# Nanobody mutations against ribosome-binding factor A

The target was bacterial ribosome-binding factor A.

Target sequence: MMQYRADRLAHELRNEISYIIARELKDPRVGFATITTARVSPDLRHARVFVSVFGPSEQQKETLAALNRAVGFIRRQLSGRLKLRHCPELQFAFDDSIERGAKMDELLAEVNQEQKAADSAATESDSES

Starting nanobody, numbered sequentially along the chain: EVQLVESGGGVVQPGGSLRLSCAASGFTFEFYVMSWVRQAPGKGPEWVSAINQNGGSIYYADSVKGRFTISRDNSKNTLYLQMNSLRPEDTALYYCAKDAGGRGYGYFYISSQGTLVTVSS

Predicted starting complex, target first:
Amino acid sequence: MMQYRADRLAHELRNEISYIIARELKDPRVGFATITTARVSPDLRHARVFVSVFGPSEQQKETLAALNRAVGFIRRQLSGRLKLRHCPELQFAFDDSIERGAKMDELLAEVNQEQKAADSAATESDSES
Amino acid sequence: EVQLVESGGGVVQPGGSLRLSCAASGFTFEFYVMSWVRQAPGKGPEWVSAINQNGGSIYYADSVKGRFTISRDNSKNTLYLQMNSLRPEDTALYYCAKDAGGRGYGYFYISSQGTLVTVSS
């Protein structure tokens, strides 16, 4: 019998739920959702699954609600895929805790500043890659 | 590490077509919402298009709708943008972007390179 630690199970849930959303869940209201991380309680009975949602605020809320309504379906898929004796209870939540990439505006502003500097230098070296 | 490498840019006449590609590595491509972002000289960044994991949801900016088509091939870890009926205002540096977390617009991982599209008239 496989012994799951909370961290190992969280990693497996993140990957398998990502697969289920990508391939098995056909609900268009899920929209532009990406699973970023999961956390599992020490007793392995509860998991909070964090999601990133692209789109306006009302669409984000609809997407999160659709994911939480689909928990039963997702848990059935997980039970078959991970062969767990007891699949944890799932709750989807927005991932507000950490900005992992730069915000698009900030990142493109930095590139734009580098572009201005490069444009000033590049007027004489146009053919290099 | 995460790598996104854009290609397919170039110089084209108005009305022409180009197909951009983005080769992705260092992450499980099929798990992520992907998008194209562009920045024209002297302008702010613009979301061009986004596509979810299986292509079931697609977004286009009004400025490109009907002319551009986003697609992805998860078996090749590649994102595409077919650009038809190109106009001078489509001239920009085009970037591939991977969903990086958070919510709303603007939480995407974007490489620093991009591919340049110039529509000359």

All structures and outcomes here were computed predictions, and none was checked by experiment.

## CDR2 and the stretch facing the target's strands

The double mutant Ile51→Asn/Gly102→Ala scored below the starting design, which remained the reference. In that design, CDR2 residue Ile51 only grazed target Phe32, while the backbone of CDR3 residue Gly102 hydrogen-bonded to target Ser52 and Val53. The mutant could not be placed reliably on the target. A polar residue at the usually buried position 51 may have unsettled CDR2, but the effects of the two mutations could not be separated.

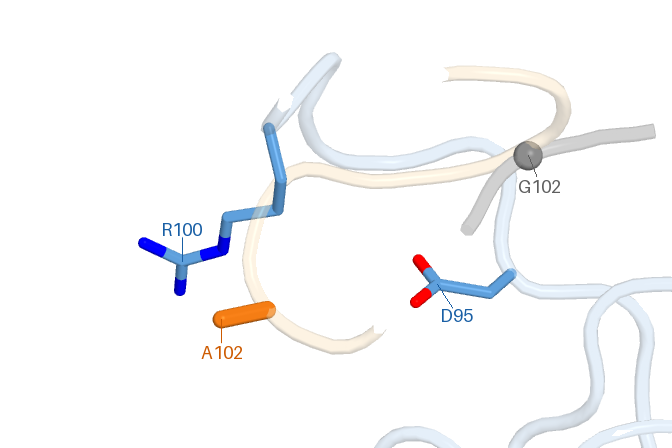
Gly102→Ala laid onto the reference pose near target Asp95 and Arg100, with the old side chain gray, the new one orange and target residues blue. Dashes in these pictures mark polar contacts in a single prediction; the text goes by what most predictions agree on, which may be fewer bonds.

Tyr105→Arg raised predicted affinity, and this mutant became the reference. The tyrosine had rested against target Phe54 and Gly55, whereas the arginine found no lasting partner. The binder shifted, and its Gly104 backbone gained a hydrogen bond to target Gln60. The benefit may therefore have come from repositioning.

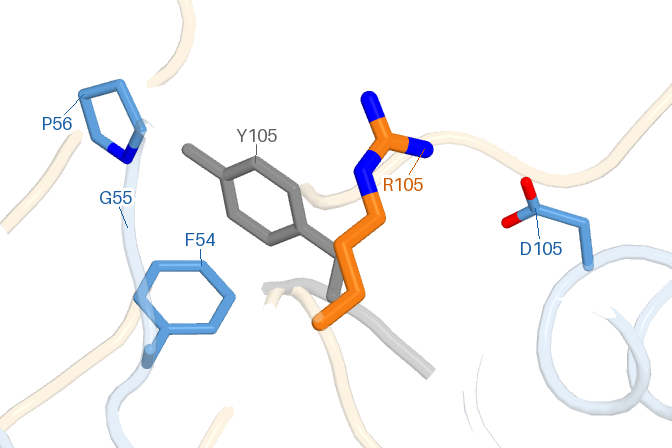
Tyr105→Arg with target Phe54, Gly55, Pro56 and Asp105.

With Tyr32→Asn/Gly102→Leu, predicted affinity was about unchanged, and the reference was kept. In CDR1, Asn32 still lay against target Thr34 but lacked the tyrosine's hydrogen bond to target Arg14. Leu102 gave up the backbone bond to target Ser52 and made only glancing contacts. New packing in the shifted pose, including binder Ala100 on target Phe54 and binder Ile110 on target Met104, may have offset these losses.

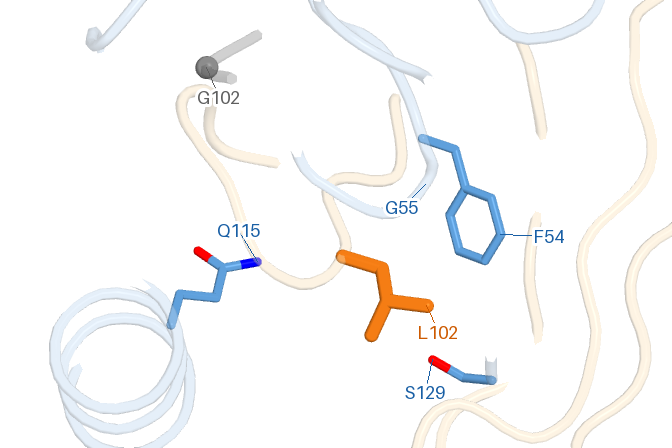
Gly102→Leu with target Phe54, Gly55, Gln115 and Ser129, the old binder laid onto the new pose.

## CDR2 beside target Ala22 and Phe32

Ser57→Tyr scored below the reference. The serine had packed against target loop residues Gly31 and Phe32. Tyrosine kept both contacts and also reached target Pro28, but the pose moved. The ring's bulk may have cost more in overall fit than the added contact returned.

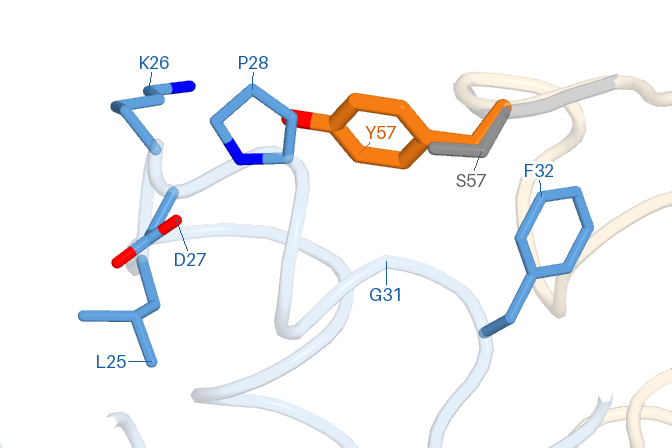
Ser57→Tyr with target Leu25 to Pro28, Gly31 and Phe32, the old binder laid onto the new pose.

Predicted affinity was far lower for Asn54→Asp/Ser57→Gly. Binder position 54 just brushed target Ala22 both before and after, while Gly57 lost the serine's packing and kept only a faint contact with target Phe32. Glycine may have left CDR2 looser and less well fitted, although the new negative charge could also have contributed.

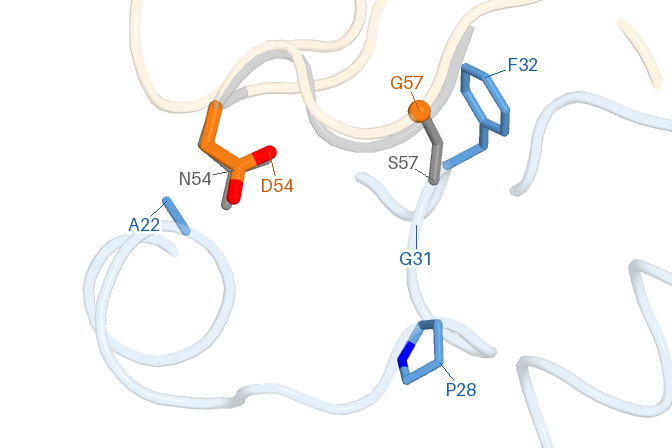
Asn54→Asp/Ser57→Gly with target Ala22, Pro28, Gly31 and Phe32.

Tyr59→Pro fell far below the reference. The tyrosine had lain against two target rings, Phe32 and Phe54, and the mutant yielded no dependable pose. Proline removes both the aromatic surface and a backbone hydrogen-bond donor, so it probably harmed the packing and the binder's own strand together.

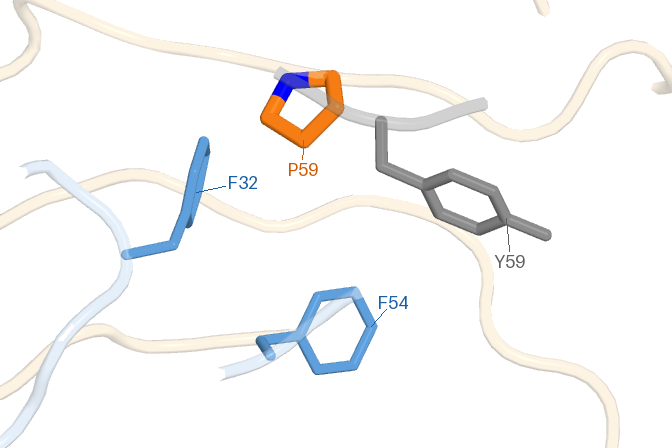
Tyr59→Pro with target Phe32 and Phe54.

Asn54→Arg lowered predicted affinity. Where asparagine had hardly reached target Ala22, arginine packed against both that residue and target Arg23. The pose shifted, and binder Gly104 lost its hydrogen bond to target Gln60. That loss, or the meeting of two positive side chains, may have outweighed the extra packing.

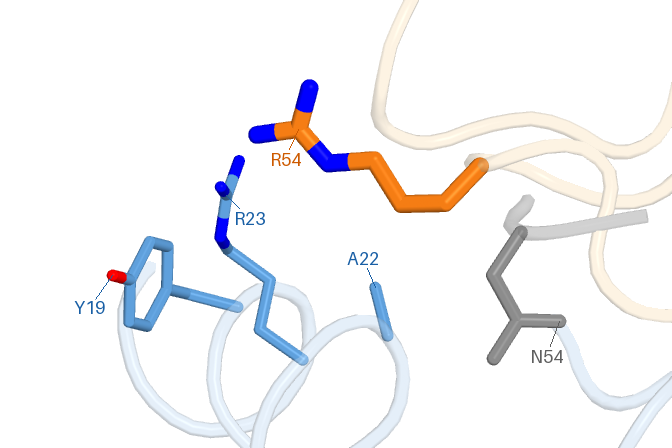
Asn54→Arg with target Tyr19, Ala22 and Arg23.

## The CDRs around target Phe32 to Thr34

The CDR3 mutant Asp99→Glu/Gly102→Tyr scored below the reference. Asp99 had hydrogen-bonded to target Thr34 and Ser52; the longer glutamate packed against both but bonded only to Ser52. Tyr102 lost the glycine's backbone bond to that serine and merely skimmed target Asp95. A longer acid may have fitted poorly against these strands, though neither mutation was tested alone.

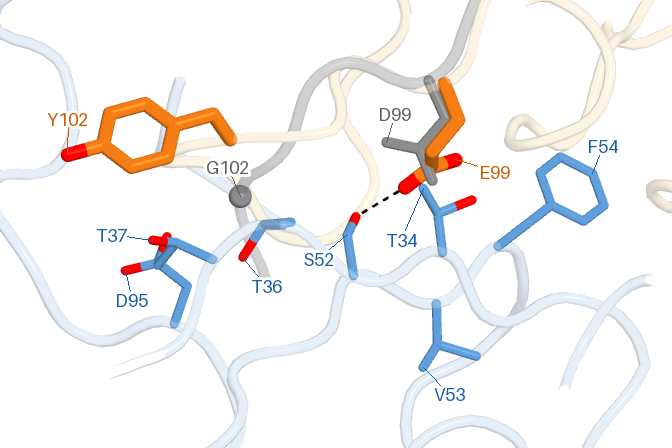
Asp99→Glu/Gly102→Tyr with target Thr34, Thr36, Thr37, Ser52 to Phe54 and Asp95.

For Glu30→Asp/Gln53→Pro, predicted affinity was much lower. Glu30 in CDR1 had formed a salt bridge with target Arg23, and Gln53 in CDR2 had packed against target Ala22 while hydrogen-bonding to the backbone of target Ala33. No reliable complex emerged. Aspartate has less reach than glutamate, and a proline side chain cannot hydrogen-bond, so either mutation could have removed an anchor.

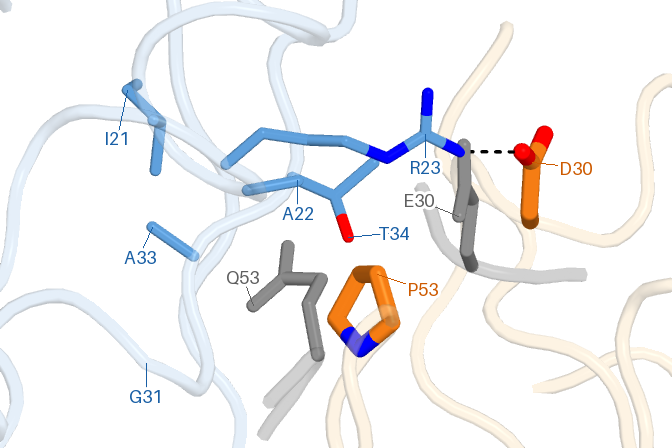
Glu30→Asp/Gln53→Pro with target Ile21 to Arg23, Gly31, Ala33 and Thr34.

Ser57→His/Ile58→Met scored far below the reference. Binder Ser57 had fitted against target Gly31 and Phe32, with Ile58 at the very edge of contact with Phe32. The mutant's placement was too uncertain to show new contacts. Crowding by histidine and altered support for CDR2 from methionine were both plausible causes.

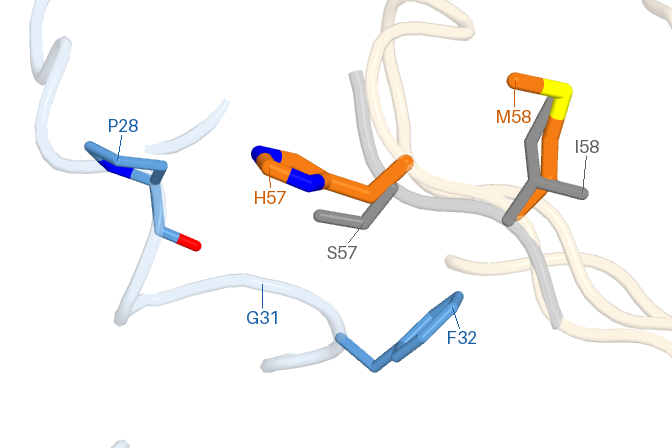
Ser57→His/Ile58→Met laid onto the reference pose near target Pro28, Gly31 and Phe32.

Val33→Trp in CDR1 gave a much lower predicted affinity. The valine had packed against target Phe32 while its backbone hydrogen-bonded to target Thr34. With tryptophan, no convincing pose was found, suggesting that there was too little room for an indole where the two chains approached so closely.

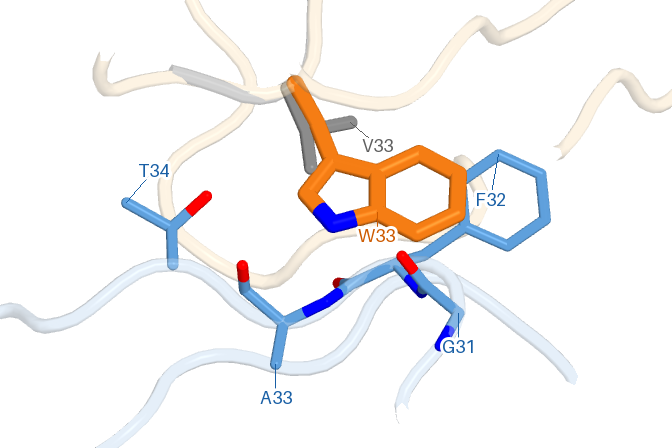
Val33→Trp laid onto the reference pose near target Gly31 to Thr34.

Ile58→Thr came out far below the reference. Both side chains only grazed target Phe32, so direct contact did not explain the drop. The pose shifted, separating binder Gly104 from target Gln60 and binder Phe108 from target Phe54. Isoleucine may have mattered mainly for holding CDR2 in shape.

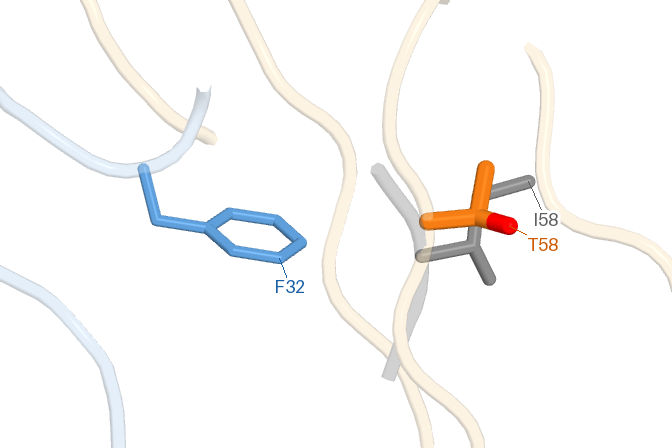
Ile58→Thr with target Phe32.

Gly102→Phe scored about level with the reference and was not carried forward. The backbone bond to target Ser52 disappeared, and phenylalanine made only slight contact with target Thr36 and Asp95. Binder Gly104 also lost its bond to target Gln60, but binder Pro45 and Ile110 gained packing against target helix residues Met104 and Leu107, respectively. Position 102 apparently tolerated bulk when the binder could exchange one set of contacts for another.

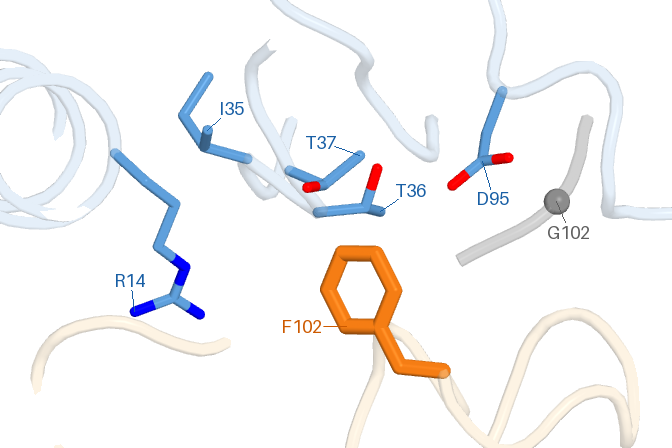
Gly102→Phe with target Arg14, Ile35 to Thr37 and Asp95, the old binder laid onto the new pose.

With Ile58→Phe, predicted affinity was far lower. The ring had as little contact with target Phe32 as isoleucine had, and in the shifted pose neighboring Ser57 no longer packed against target Gly31. Since a small polar residue and a large hydrophobic one had both fared badly, the particular shape of isoleucine seemed to matter.

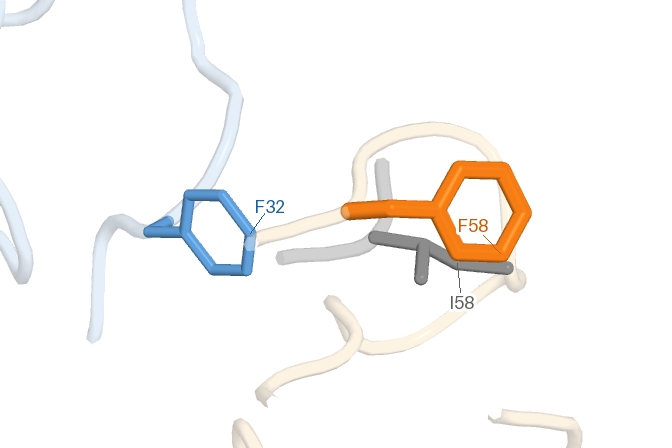
Ile58→Phe with target Phe32.

Gln53→Ile scored far below the reference. Glutamine had combined packing against target Ala22 with a hydrogen bond to the backbone of target Ala33, and the mutant had no trustworthy pose. The branched, nonpolar isoleucine lacks an amide, which suggested that glutamine's reach and polar tip were important here.

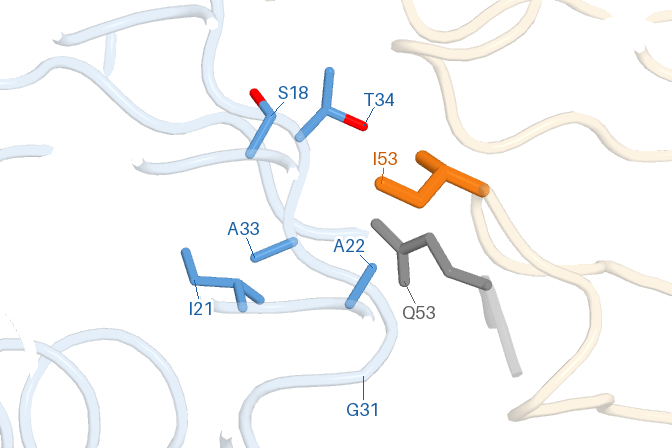
Gln53→Ile with target Ser18, Ile21, Ala22, Gly31, Ala33 and Thr34.

Asp99→Pro gave a much higher predicted affinity and joined Arg105 in the new reference. Proline replaced the hydrogen bonds to target Thr34 and Ser52 with simple packing against Thr34. The pose shifted, and binder Gly102 formed a backbone-to-backbone bond with target Ser97, while binder Gly104 and Phe108 lost their contacts with target Gln60 and Phe54. Proline may have avoided the cost of burying a charge, or stiffened CDR3 in a useful shape.

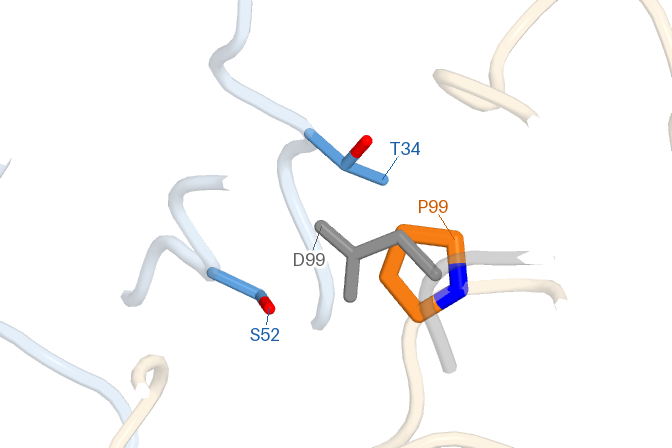
Asp99→Pro with target Thr34 and Ser52.

## CDR1 along the target's helix and neighboring strand

Thr28→Ile/Phe31→Thr scored above the reference, and both mutations were carried forward. Thr28 had made no stable contact, and Ile28 only brushed target Arg14, Asn15 and Tyr19. Phe31 had packed against target Asn15, Ser18 and Tyr19; threonine kept the latter two and hydrogen-bonded to target Arg14, a bond that binder Tyr32 lost. Binder Glu30 gained packing and a hydrogen bond with target Tyr19, while binder Asn52 stopped packing against target Gly31. A smaller residue at 31 may have let CDR1 settle against the helix, but the gain could be assigned only to the pair.

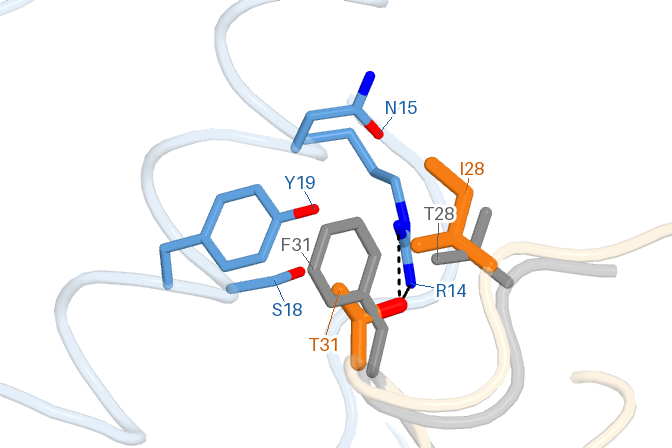
Thr28→Ile/Phe31→Thr with target Arg14, Asn15, Ser18 and Tyr19.

Val33→Gln left predicted affinity far lower than that of the reference. Glutamine still packed against target Phe32, but the backbone bond to target Thr34 was gone. In the shifted pose, binder Tyr32 regained its bond to target Arg14 and binder Pro45 came away from target Met104. As with tryptophan, a larger side chain probably prevented the close approach that valine allowed.

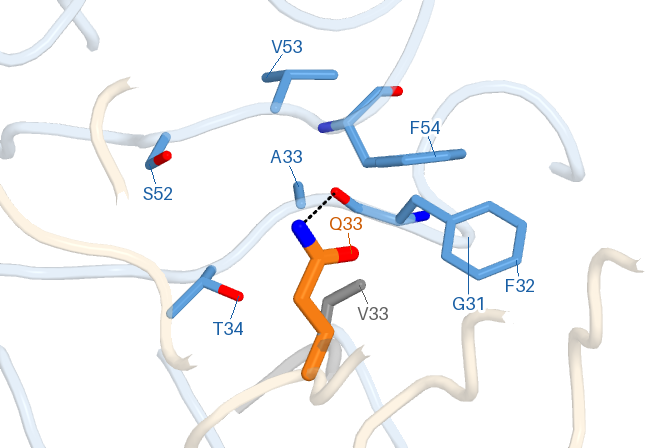
Val33→Gln with target Gly31 to Thr34 and Ser52 to Phe54.

## The whole interface

The best design carried Thr28→Ile/Phe31→Thr/Asp99→Pro/Tyr105→Arg. It scored far above the starting nanobody, and its interface was predicted with confidence.

Final sequence: EVQLVESGGGVVQPGGSLRLSCAASGFIFETYVMSWVRQAPGKGPEWVSAINQNGGSIYYADSVKGRFTISRDNSKNTLYLQMNSLRPEDTALYYCAKPAGGRGRGYFYISSQGTLVTVSS

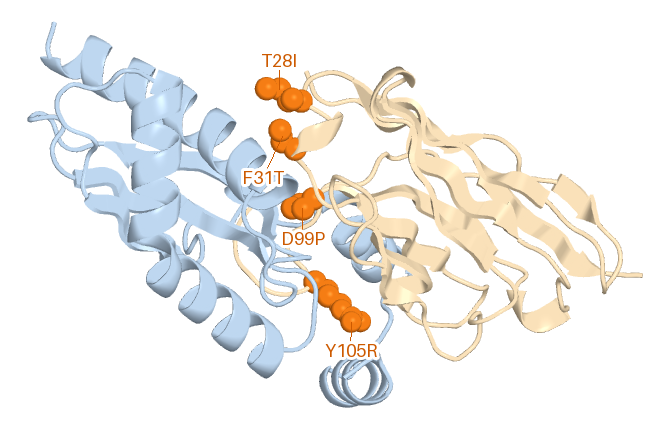
The final complex, with the target pale blue, the binder pale orange and side chains that differ from the start as orange spheres.

The predictions favored a binder that covered target Phe32 and Phe54 with nonpolar surface, supplied by compact Val33 and Ala50 and aromatic Trp47 and Tyr59. Beside that patch, a small Ser57 fitted the target loop, and the amide residues Asn52, Gln53 and Asn54 hydrogen-bonded to the target backbone at Gly31, Ala33 and Ala22, respectively. The nearby helix was met by polar groups, with binder Glu30 engaging target Tyr19 and Arg23 and binder Thr31 bonding to target Arg14. Binder Pro45 and Ile110 added hydrophobic contact around target Met104.

Against target Thr34, the predictions preferred proline to an acid at binder position 99. Arginine was preferred to tyrosine at 105 despite having no steady contact, and position 102 accepted bulk without benefit in the two neutral mutants. The changes to avoid were larger side chains at 33 and 57, arginine at 54, proline at 59, loss of the amide at 53, and replacement of Ile58, even though it scarcely met the target.